# A nanobody against a bacterial nucleotidyltransferase substrate binding protein-like protein

The starting design was a nanobody (VHH) that lay across the helices and loops of its target, a bacterial nucleotidyltransferase substrate binding protein-like protein. All structures were modeled, so every binding effect is a prediction and none a measurement.

Target sequence: MPDSDLVRDILEQMLKATYTIQRRFASIQAPADFLASDEGIDRLDAICMQLIAVGESVKNLDKITGGALLSRYPDIEWRRLMGMRDFLSHHYFDLNEQIVYSVCAKHIPQLQQEIARMLKDLAADSGA

Starting nanobody: QVQLVESGGGLVQPGGSLRLSCAASGFTFFFYAMNWVRQPPGKGLEWVSGIDNSGDDTTYADSVEGRFTIIRDNDKKMVYLQMTSLKTEDTAVYYCARENEPLSFTKRKGFRVEGQGTQVTVSS

Modelled complex:
Amino acid sequence: MPDSDLVRDILEQMLKATYTIQRRFASIQAPADFLASDEGIDRLDAICMQLIAVGESVKNLDKITGGALLSRYPDIEWRRLMGMRDFLSHHYFDLNEQIVYSVCAKHIPQLQQEIARMLKDLAADSGA
Amino acid sequence: QVQLVESGGGLVQPGGSLRLSCAASGFTFFFYAMNWVRQPPGKGLEWVSGIDNSGDDTTYADSVEGRFTIIRDNDKKMVYLQMTSLKTEDTAVYYCARENEPLSFTKRKGFRVEGQGTQVTVSS
């Protein structure tokens, strides 16, 4: 079955991405703040790159684990997250600050919490 | 302004088929999961079916599974409900409803009815 070191590495990269999103989002208090300056627009774009990367990582993780890992954590709708790259790349110019704000404020904290739990469970399973 | 316009309802005999349509505008359609809900006569709203952003992940109420199919077309900004083997208890006003939050990937479910709905009457 899959190499547990590889699974852990992917999860750690995903977790790091959620922290990066939170750091880039930290100064944004309302959706309009993304558009208020060039710096805000840069943060918006940079967050989207991390969302795309996370979506791709979820796809890869599901493929290498044969669906067996992600199915154990049903509080995240992983198939929706897998689709993030395709939605963002096909509809980038339809993307607006309200959507990105909602994802950052309402969904990223829960995703981060679940990835941290997955890493903790993986360590316990390997005899740590 | 969010607009959802339902159509395709009508009078049909038990065992018949109908296809409902929902035209969406006023929001970035591709980023929201969509649902069909119905209101039978004298009753509250009842969830019928849902479909994720991609169109690949579909869910159904137990009472309609195997008989109804939800489909979306992101290019045309349309949601459909293909109904077959209709029963008298399927009689209701049918609404399409947008999920409350865009790009939601958590186990939060919420929707809002925006349109006037389309009447489906199943009667012999």
């Amino acid at each position: 079955m899959p190499d547990s070191d590889l699974v852990r590495d992917i999860l750690e990269q995903m977790l790091k991405a959620t922290y990066t999103i939170q750091r880039r989002f930290a100064s944004i208090q309302a959706p309009a703040d993304f558009l208020a300056s060039d710096e805000g627009i840069d943060r918006l774009d940079a967050i989207c790159m991390q969302l795309i990367a996370v979506g791709e990582s979820v796809k890869n993780l599901d493929k290498i684990t044969g669906g067996a890992l992600l199915s154990r954590y049903p509080d995240i709708e992983w198939r929706r997250l897998m689709g993030m790259r395709d939605f963002l790349s096909h509809h980038y110019f339809d993307l607006n600050e309200q959507i990105v704000y909602s994802v950052c404020a309402k969904h990223i904290p829960q995703l981060q919490q679940e990835i941290a739990r997955m890493l903790k469970d993986l360590a316990a399973d390997s005899g740590a | 302004q969010v607009q959802l316009v339902e159509s395709g309802g009508g009078l049909v005999q038990p065992g018949g088929s109908l296809r409902l349509s929902c035209a969406a505008s006023g929001f970035t359609f591709f980023f929201y999961a969509m649902n069909w809900v119905r209101q039978p006569p004298g009753k509250g709203l009842e969830w019928v079916s849902g479909i994720d952003n991609s169109g690949d992940d579909t869910t159904y109420a137990d009472s309609v599974e195997g008989r109804f199919t939800i489909i979306r077309d992101n290019d045309k900004k349309m949601v459909y409900l293909q109904m077959t083997s209709l029963k008298t208890e399927d009689t209701a006003v049918y609404y399409c409803a947008r999920e409350n939050e865009p790009l939601s990937f958590t186990k939060r479910k919420g929707f809002r009815v925006e349109g006037q709905g389309t009447q489906v009457t199943v009667s012999s």

Numbering runs sequentially along each chain, with no antibody scheme. The nanobody's third binding loop, CDR3, made most of the contacts. Its Phe105 nestled among target Leu81, Met84, Val103, His107 and Leu111, while its Glu99 and Glu101 formed salt bridges with target Arg80 and Lys106, respectively. In CDR1, Phe30 and Phe31 lay around target His91, and in CDR2, Asn53 rested on target Phe87.

Each step made replacements in the reference, meaning the best nanobody so far.

## CDR3 and the neighboring CDR2

Step 1, p.Pro102Tyr + p.Lys107Ala, was strongly disfavored by the calculation. Binder Pro102 had rested on target Ile99 and Ser102, and binder Lys107 on target Pro74 and Asp75, with a main-chain hydrogen bond to the latter. The variant could not be placed reliably. Losing proline's rigidity or lysine's long side chain may have unsettled the loop.

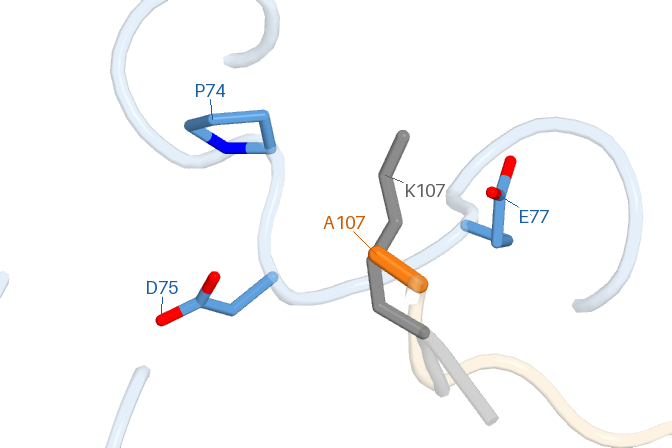
The p.Lys107Ala replacement near target Pro74, Asp75 and Glu77, with the old side chain gray, the new one orange and target residues blue. Here and below, any dashes link polar atoms that lie close in one sampled model; the text goes by what most predictions agree on, which may be fewer bonds.

Step 2, p.Ser54Tyr + p.Phe105Glu, brought a large predicted loss. Binder Ser54 had only grazed target Phe87, whereas binder Phe105 had occupied a largely hydrophobic patch. No trustworthy binding geometry emerged, but burying a carboxylate among leucine, methionine and valine side chains would probably be costly.

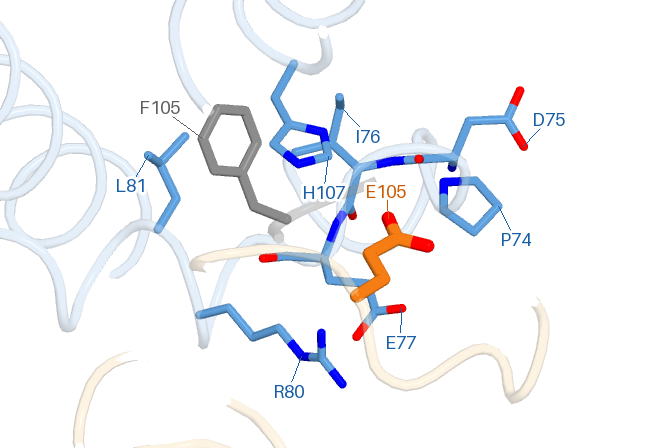
The p.Phe105Glu replacement, overlaid on the earlier pose, near target Glu77, Arg80, Leu81 and His107.

With p.Glu99Gln + p.Lys109Asn, step 3 was far less likely to bind, by the model. Binder Glu99 had paired with target Arg80, and binder Lys109 had just brushed target Glu77. The new placement was uncertain. Glutamine keeps glutamate's size without its charge, so the missing salt bridge is a plausible cause, though it was not tested alone.

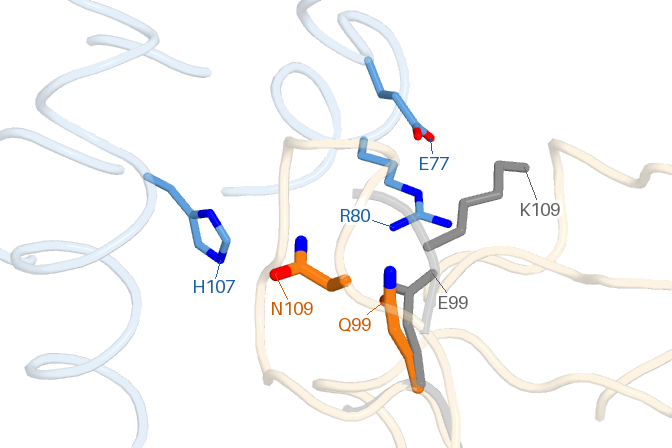
The p.Glu99Gln + p.Lys109Asn replacements, overlaid on the earlier pose, with target Glu77, Arg80 and His107.

Step 4 introduced p.Ser54Trp + p.Phe105Ala and was predicted to bind much worse. The model found no convincing arrangement. Alanine is nonpolar but presumably too small to cover target Leu81 and Met84 as the ring had. Both Phe105 variants also put a bulky residue at binder position 54, however, which may have contributed.

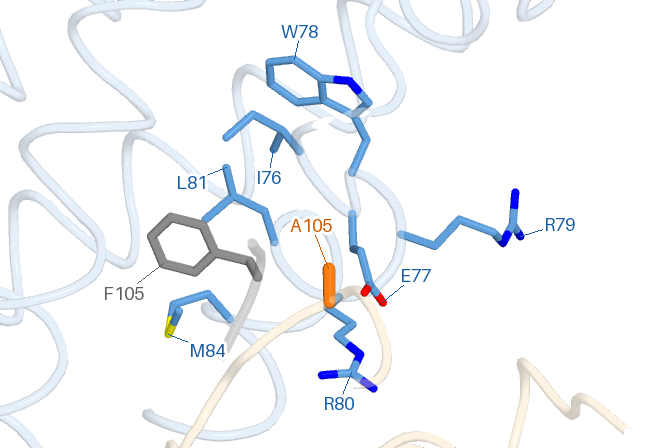
The p.Phe105Ala replacement, overlaid on the earlier pose, near target Glu77, Arg80, Leu81 and Met84.

## CDR1 and the surface around target His107

Step 5, p.Thr28Asp + p.Ser104Asn, was favored by the calculation and became the reference. Binder Thr28 had skimmed target Asp94 and Ile99, whereas Asp28 hydrogen-bonded to target Asn96. Binder Asn104 kept serine's backbone hydrogen bond to target Arg80 and added packing and a hydrogen bond with target His107. Either new polar contact could explain the gain.

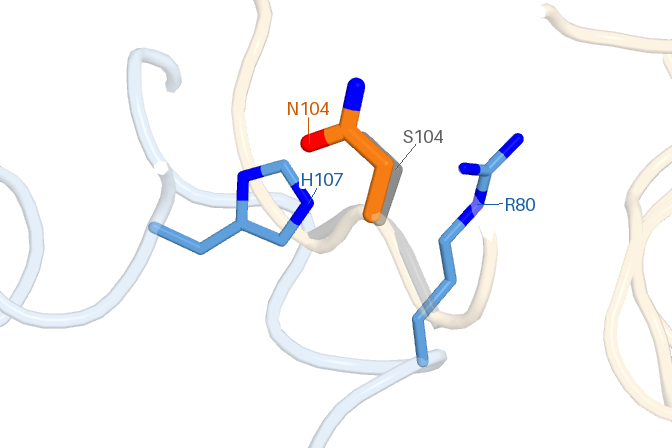
The p.Ser104Asn replacement beside target Arg80 and His107.

In step 6, p.Phe30Asn + p.Asn104His was expected to give a much weaker binder. Binder Phe30 had leaned on target His91, and binder Asn104 had engaged target Arg80 and His107. Without a dependable structure, lost nonpolar surface at position 30 and crowding by a ring at 104 both remained conjecture.

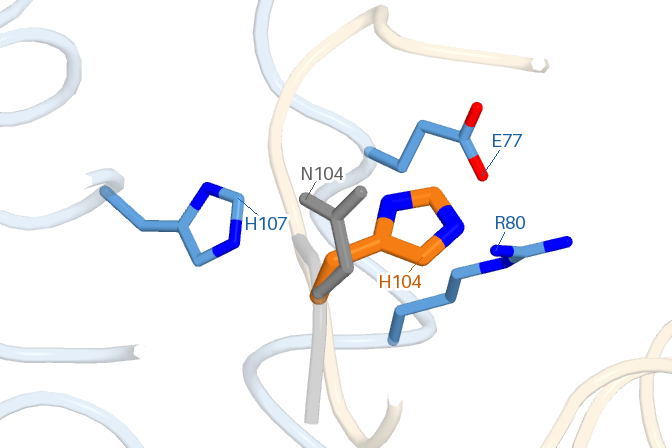
The p.Asn104His replacement with target Glu77, Arg80 and His107.

Step 7, p.Asp28Asn + p.Glu101Tyr, was a predicted loss. Binder Asn28 traded the bond to target Asn96 for one to the backbone of target Asp94 and touched target Ile99. Binder Tyr101 still lay against target Lys106 and His107 but lacked glutamate's salt bridge and its hydrogen bond to target Ser102. Packing apparently could not replace those interactions.

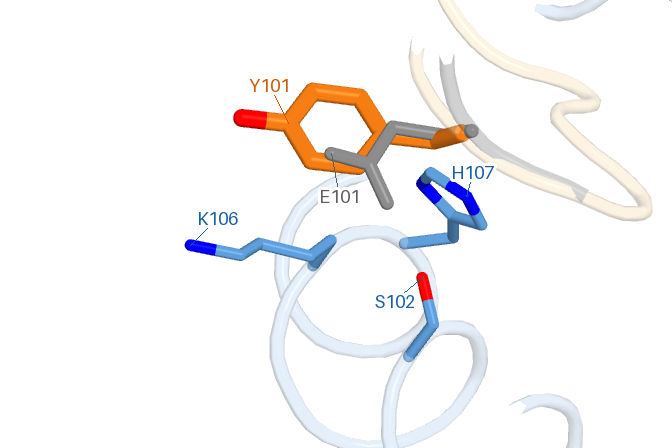
The p.Glu101Tyr replacement beside target Ser102, Lys106 and His107.

Step 8 combined p.Ser54Ala + p.Glu101Tyr and was also predicted to bind worse. Binder position 54 went from no stable contact to a faint touch on target Phe87, while Tyr101 gave up the same polar bonds. Two losses sharing one replacement suggested that this site prefers glutamate.

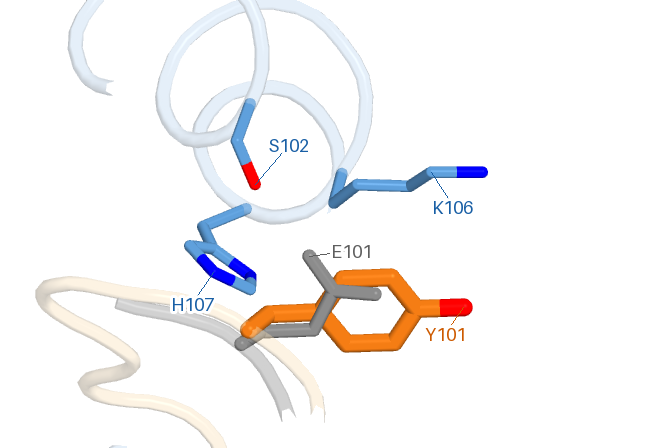
The p.Glu101Tyr replacement in step 8, with target Ser102, Lys106 and His107.

## The flanks near target Glu77 and Phe87

For step 9, p.Asp57Thr + p.Lys109Gly, the model judged binding less likely. Binder Asp57, though near the like-charged target Glu77, had formed a salt bridge with target Arg79, which threonine reduced to a hydrogen bond. Binder Lys109 paired with target Glu77 in the reference, and glycine lost that contact. Either missing charge pair may have mattered.

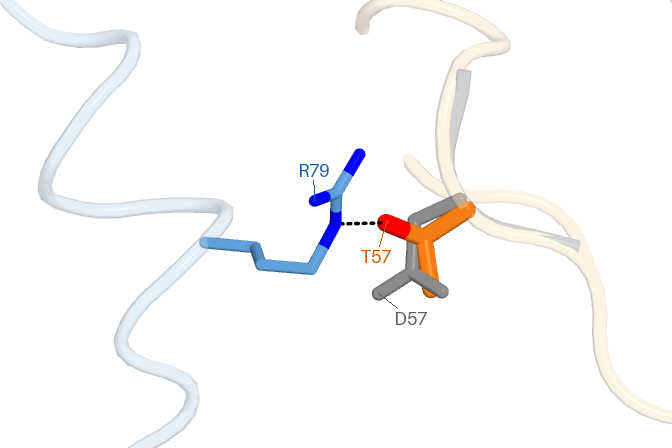
The p.Asp57Thr replacement next to target Arg79.

Step 10, p.Phe30Ile + p.Thr106Leu, gave a predicted gain and was carried forward as the reference. Where binder Phe30 had contacted target His91, Ile30 also reached target Phe87 and Asp94. Binder Leu106 kept threonine's partners, target His107 and Gln110. The branched isoleucine may have fitted more snugly, or leucine may have buried more nonpolar surface.

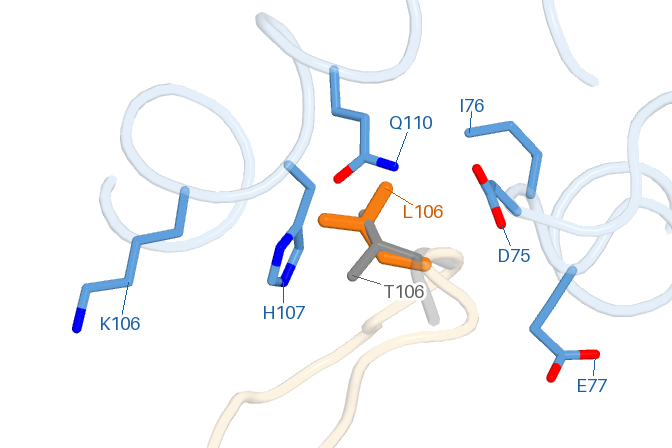
The p.Thr106Leu replacement near target Ile76, Lys106, His107 and Gln110.

Step 11, p.Arg108Lys + p.Lys109Arg, left predicted binding essentially unchanged, and the reference stayed. Neither residue at binder position 108 engaged the target consistently. Binder Arg109, like lysine, lay against target Glu77 and Arg80 and paired with the former, suggesting that either positive side chain would serve. Binder Phe105 lost contact with target Val103 at no evident net cost.

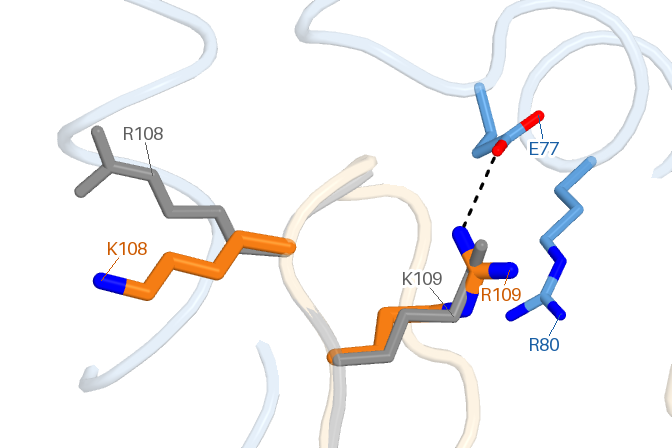
The p.Arg108Lys + p.Lys109Arg replacements with target Glu77 and Arg80.

In step 12 came p.Asn53Tyr + p.Pro102Leu, which the calculation heavily disfavored. Binder Asn53 had touched target Phe87. Binder Pro102 had sat on target Ile99 and Ser102, with a backbone hydrogen bond to target His107. The complex was too uncertain to interpret, though larger side chains might have crowded either site. As in step 1, a large loss accompanied removal of the proline.

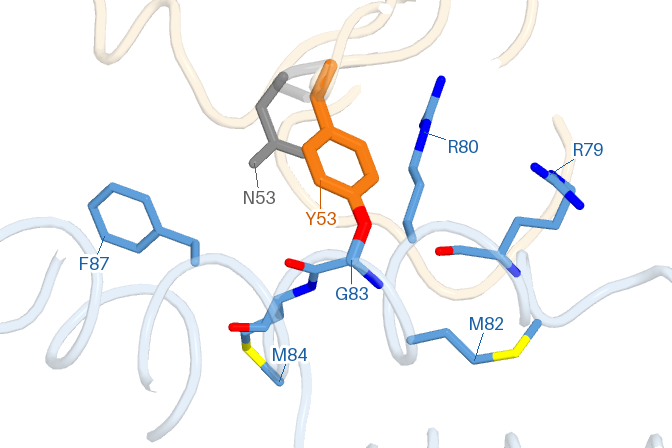
The p.Asn53Tyr replacement near target Arg79, Arg80, Met84 and Phe87.

Step 13, p.Asp28Thr + p.Lys109Gly, was expected to be a weaker binder. Neither new residue held a lasting contact, so both the hydrogen bond to target Asn96 and the salt bridge to target Glu77 disappeared. This echoed step 9, again without isolating the glycine.

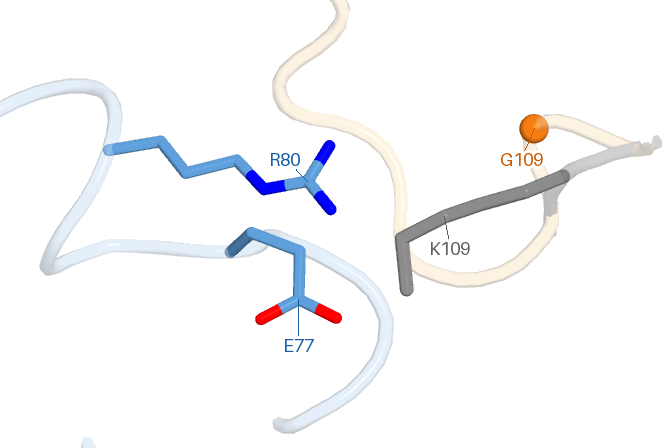
The p.Lys109Gly replacement beside target Glu77 and Arg80.

## Around target Arg80 and Lys106

With p.Glu99Arg + p.Leu106Gln, step 14 was predicted to bind far worse. No credible placement was found. Arginine at binder position 99 would probably repel target Arg80, which glutamate had attracted. Glutamine may also have disturbed leucine's packing against target His107 and Gln110, although polar threonine had been tolerated there.

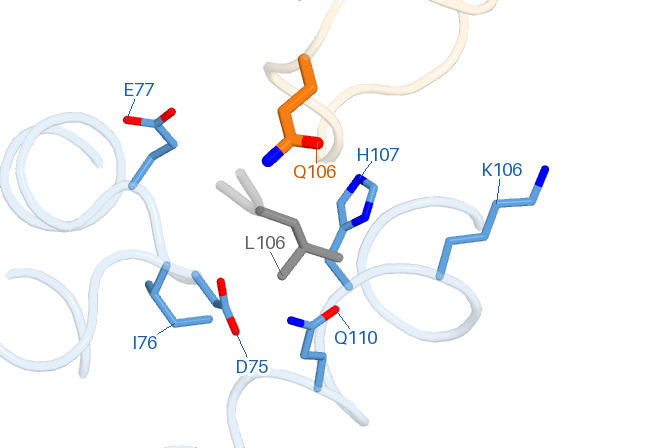
The p.Leu106Gln replacement, overlaid on the earlier pose, near target Ile76, Lys106, His107 and Gln110.

Step 15, p.Ile30Arg + p.Glu101His, produced a large predicted loss. Binder Arg30 gained a salt bridge to target Asp94 but left target Phe87 and His91. Binder His101 kept its packing but lost the bonds to target Ser102 and Lys106. Elsewhere, binder Leu103 gained contact with target Met84, while binder Asp28, Phe31 and Asn53 parted from target Asn96, Asp94 and Phe87, respectively. The new charge pair seemingly could not offset this wider disruption.

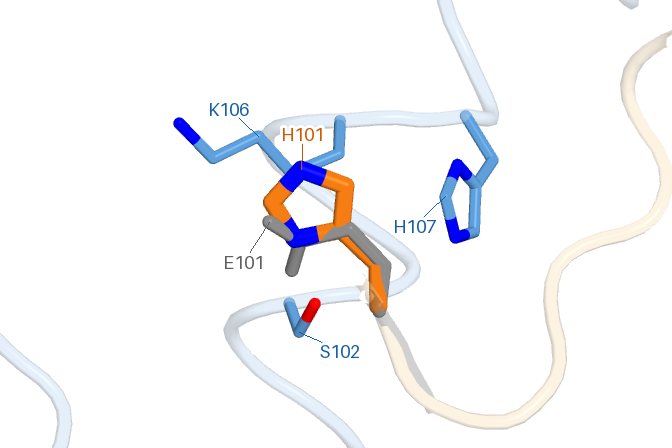
The p.Glu101His replacement beside target Ser102, Lys106 and His107.

## The interface as a whole

The best design came from step 10 and carried p.Thr28Asp + p.Phe30Ile + p.Ser104Asn + p.Thr106Leu. It was predicted to bind far better than the start, with moderate confidence in the modeled interface. Its Asn104 still touched target His107, though without the hydrogen bond seen in step 5.

Final nanobody: QVQLVESGGGLVQPGGSLRLSCAASGFDFIFYAMNWVRQPPGKGLEWVSGIDNSGDDTTYADSVEGRFTIIRDNDKKMVYLQMTSLKTEDTAVYYCARENEPLNFLKRKGFRVEGQGTQVTVSS

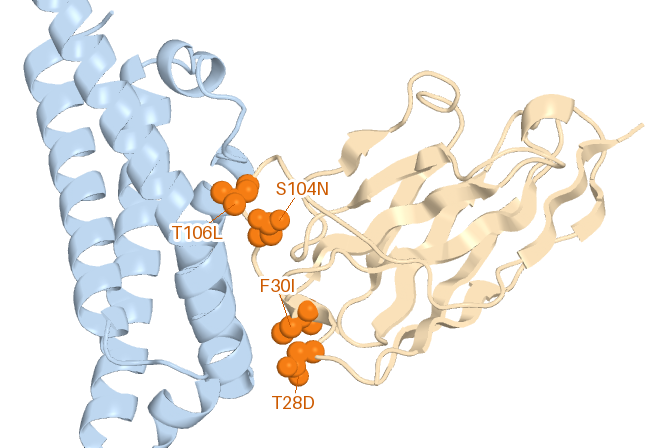
The whole final complex, with the target pale blue, the binder pale orange and side chains that differ from the start as orange spheres.

Because replacements came in pairs, preferences at single positions remain inferences. The predictions favored a binder with a large hydrophobic side chain at 105, proline at 102, and glutamates at 99 and 101 facing target Arg80 and Lys106. Around that center they favored aspartates at 28 and 57 for target Asn96 and Arg79, asparagine at 104, branched nonpolar residues at 30 and 106, and a positive charge at 109 for target Glu77. They disfavored designs that removed or reversed these charge pairs, shrank or charged position 105, or brought bulkier side chains to positions 53, 54 and 102.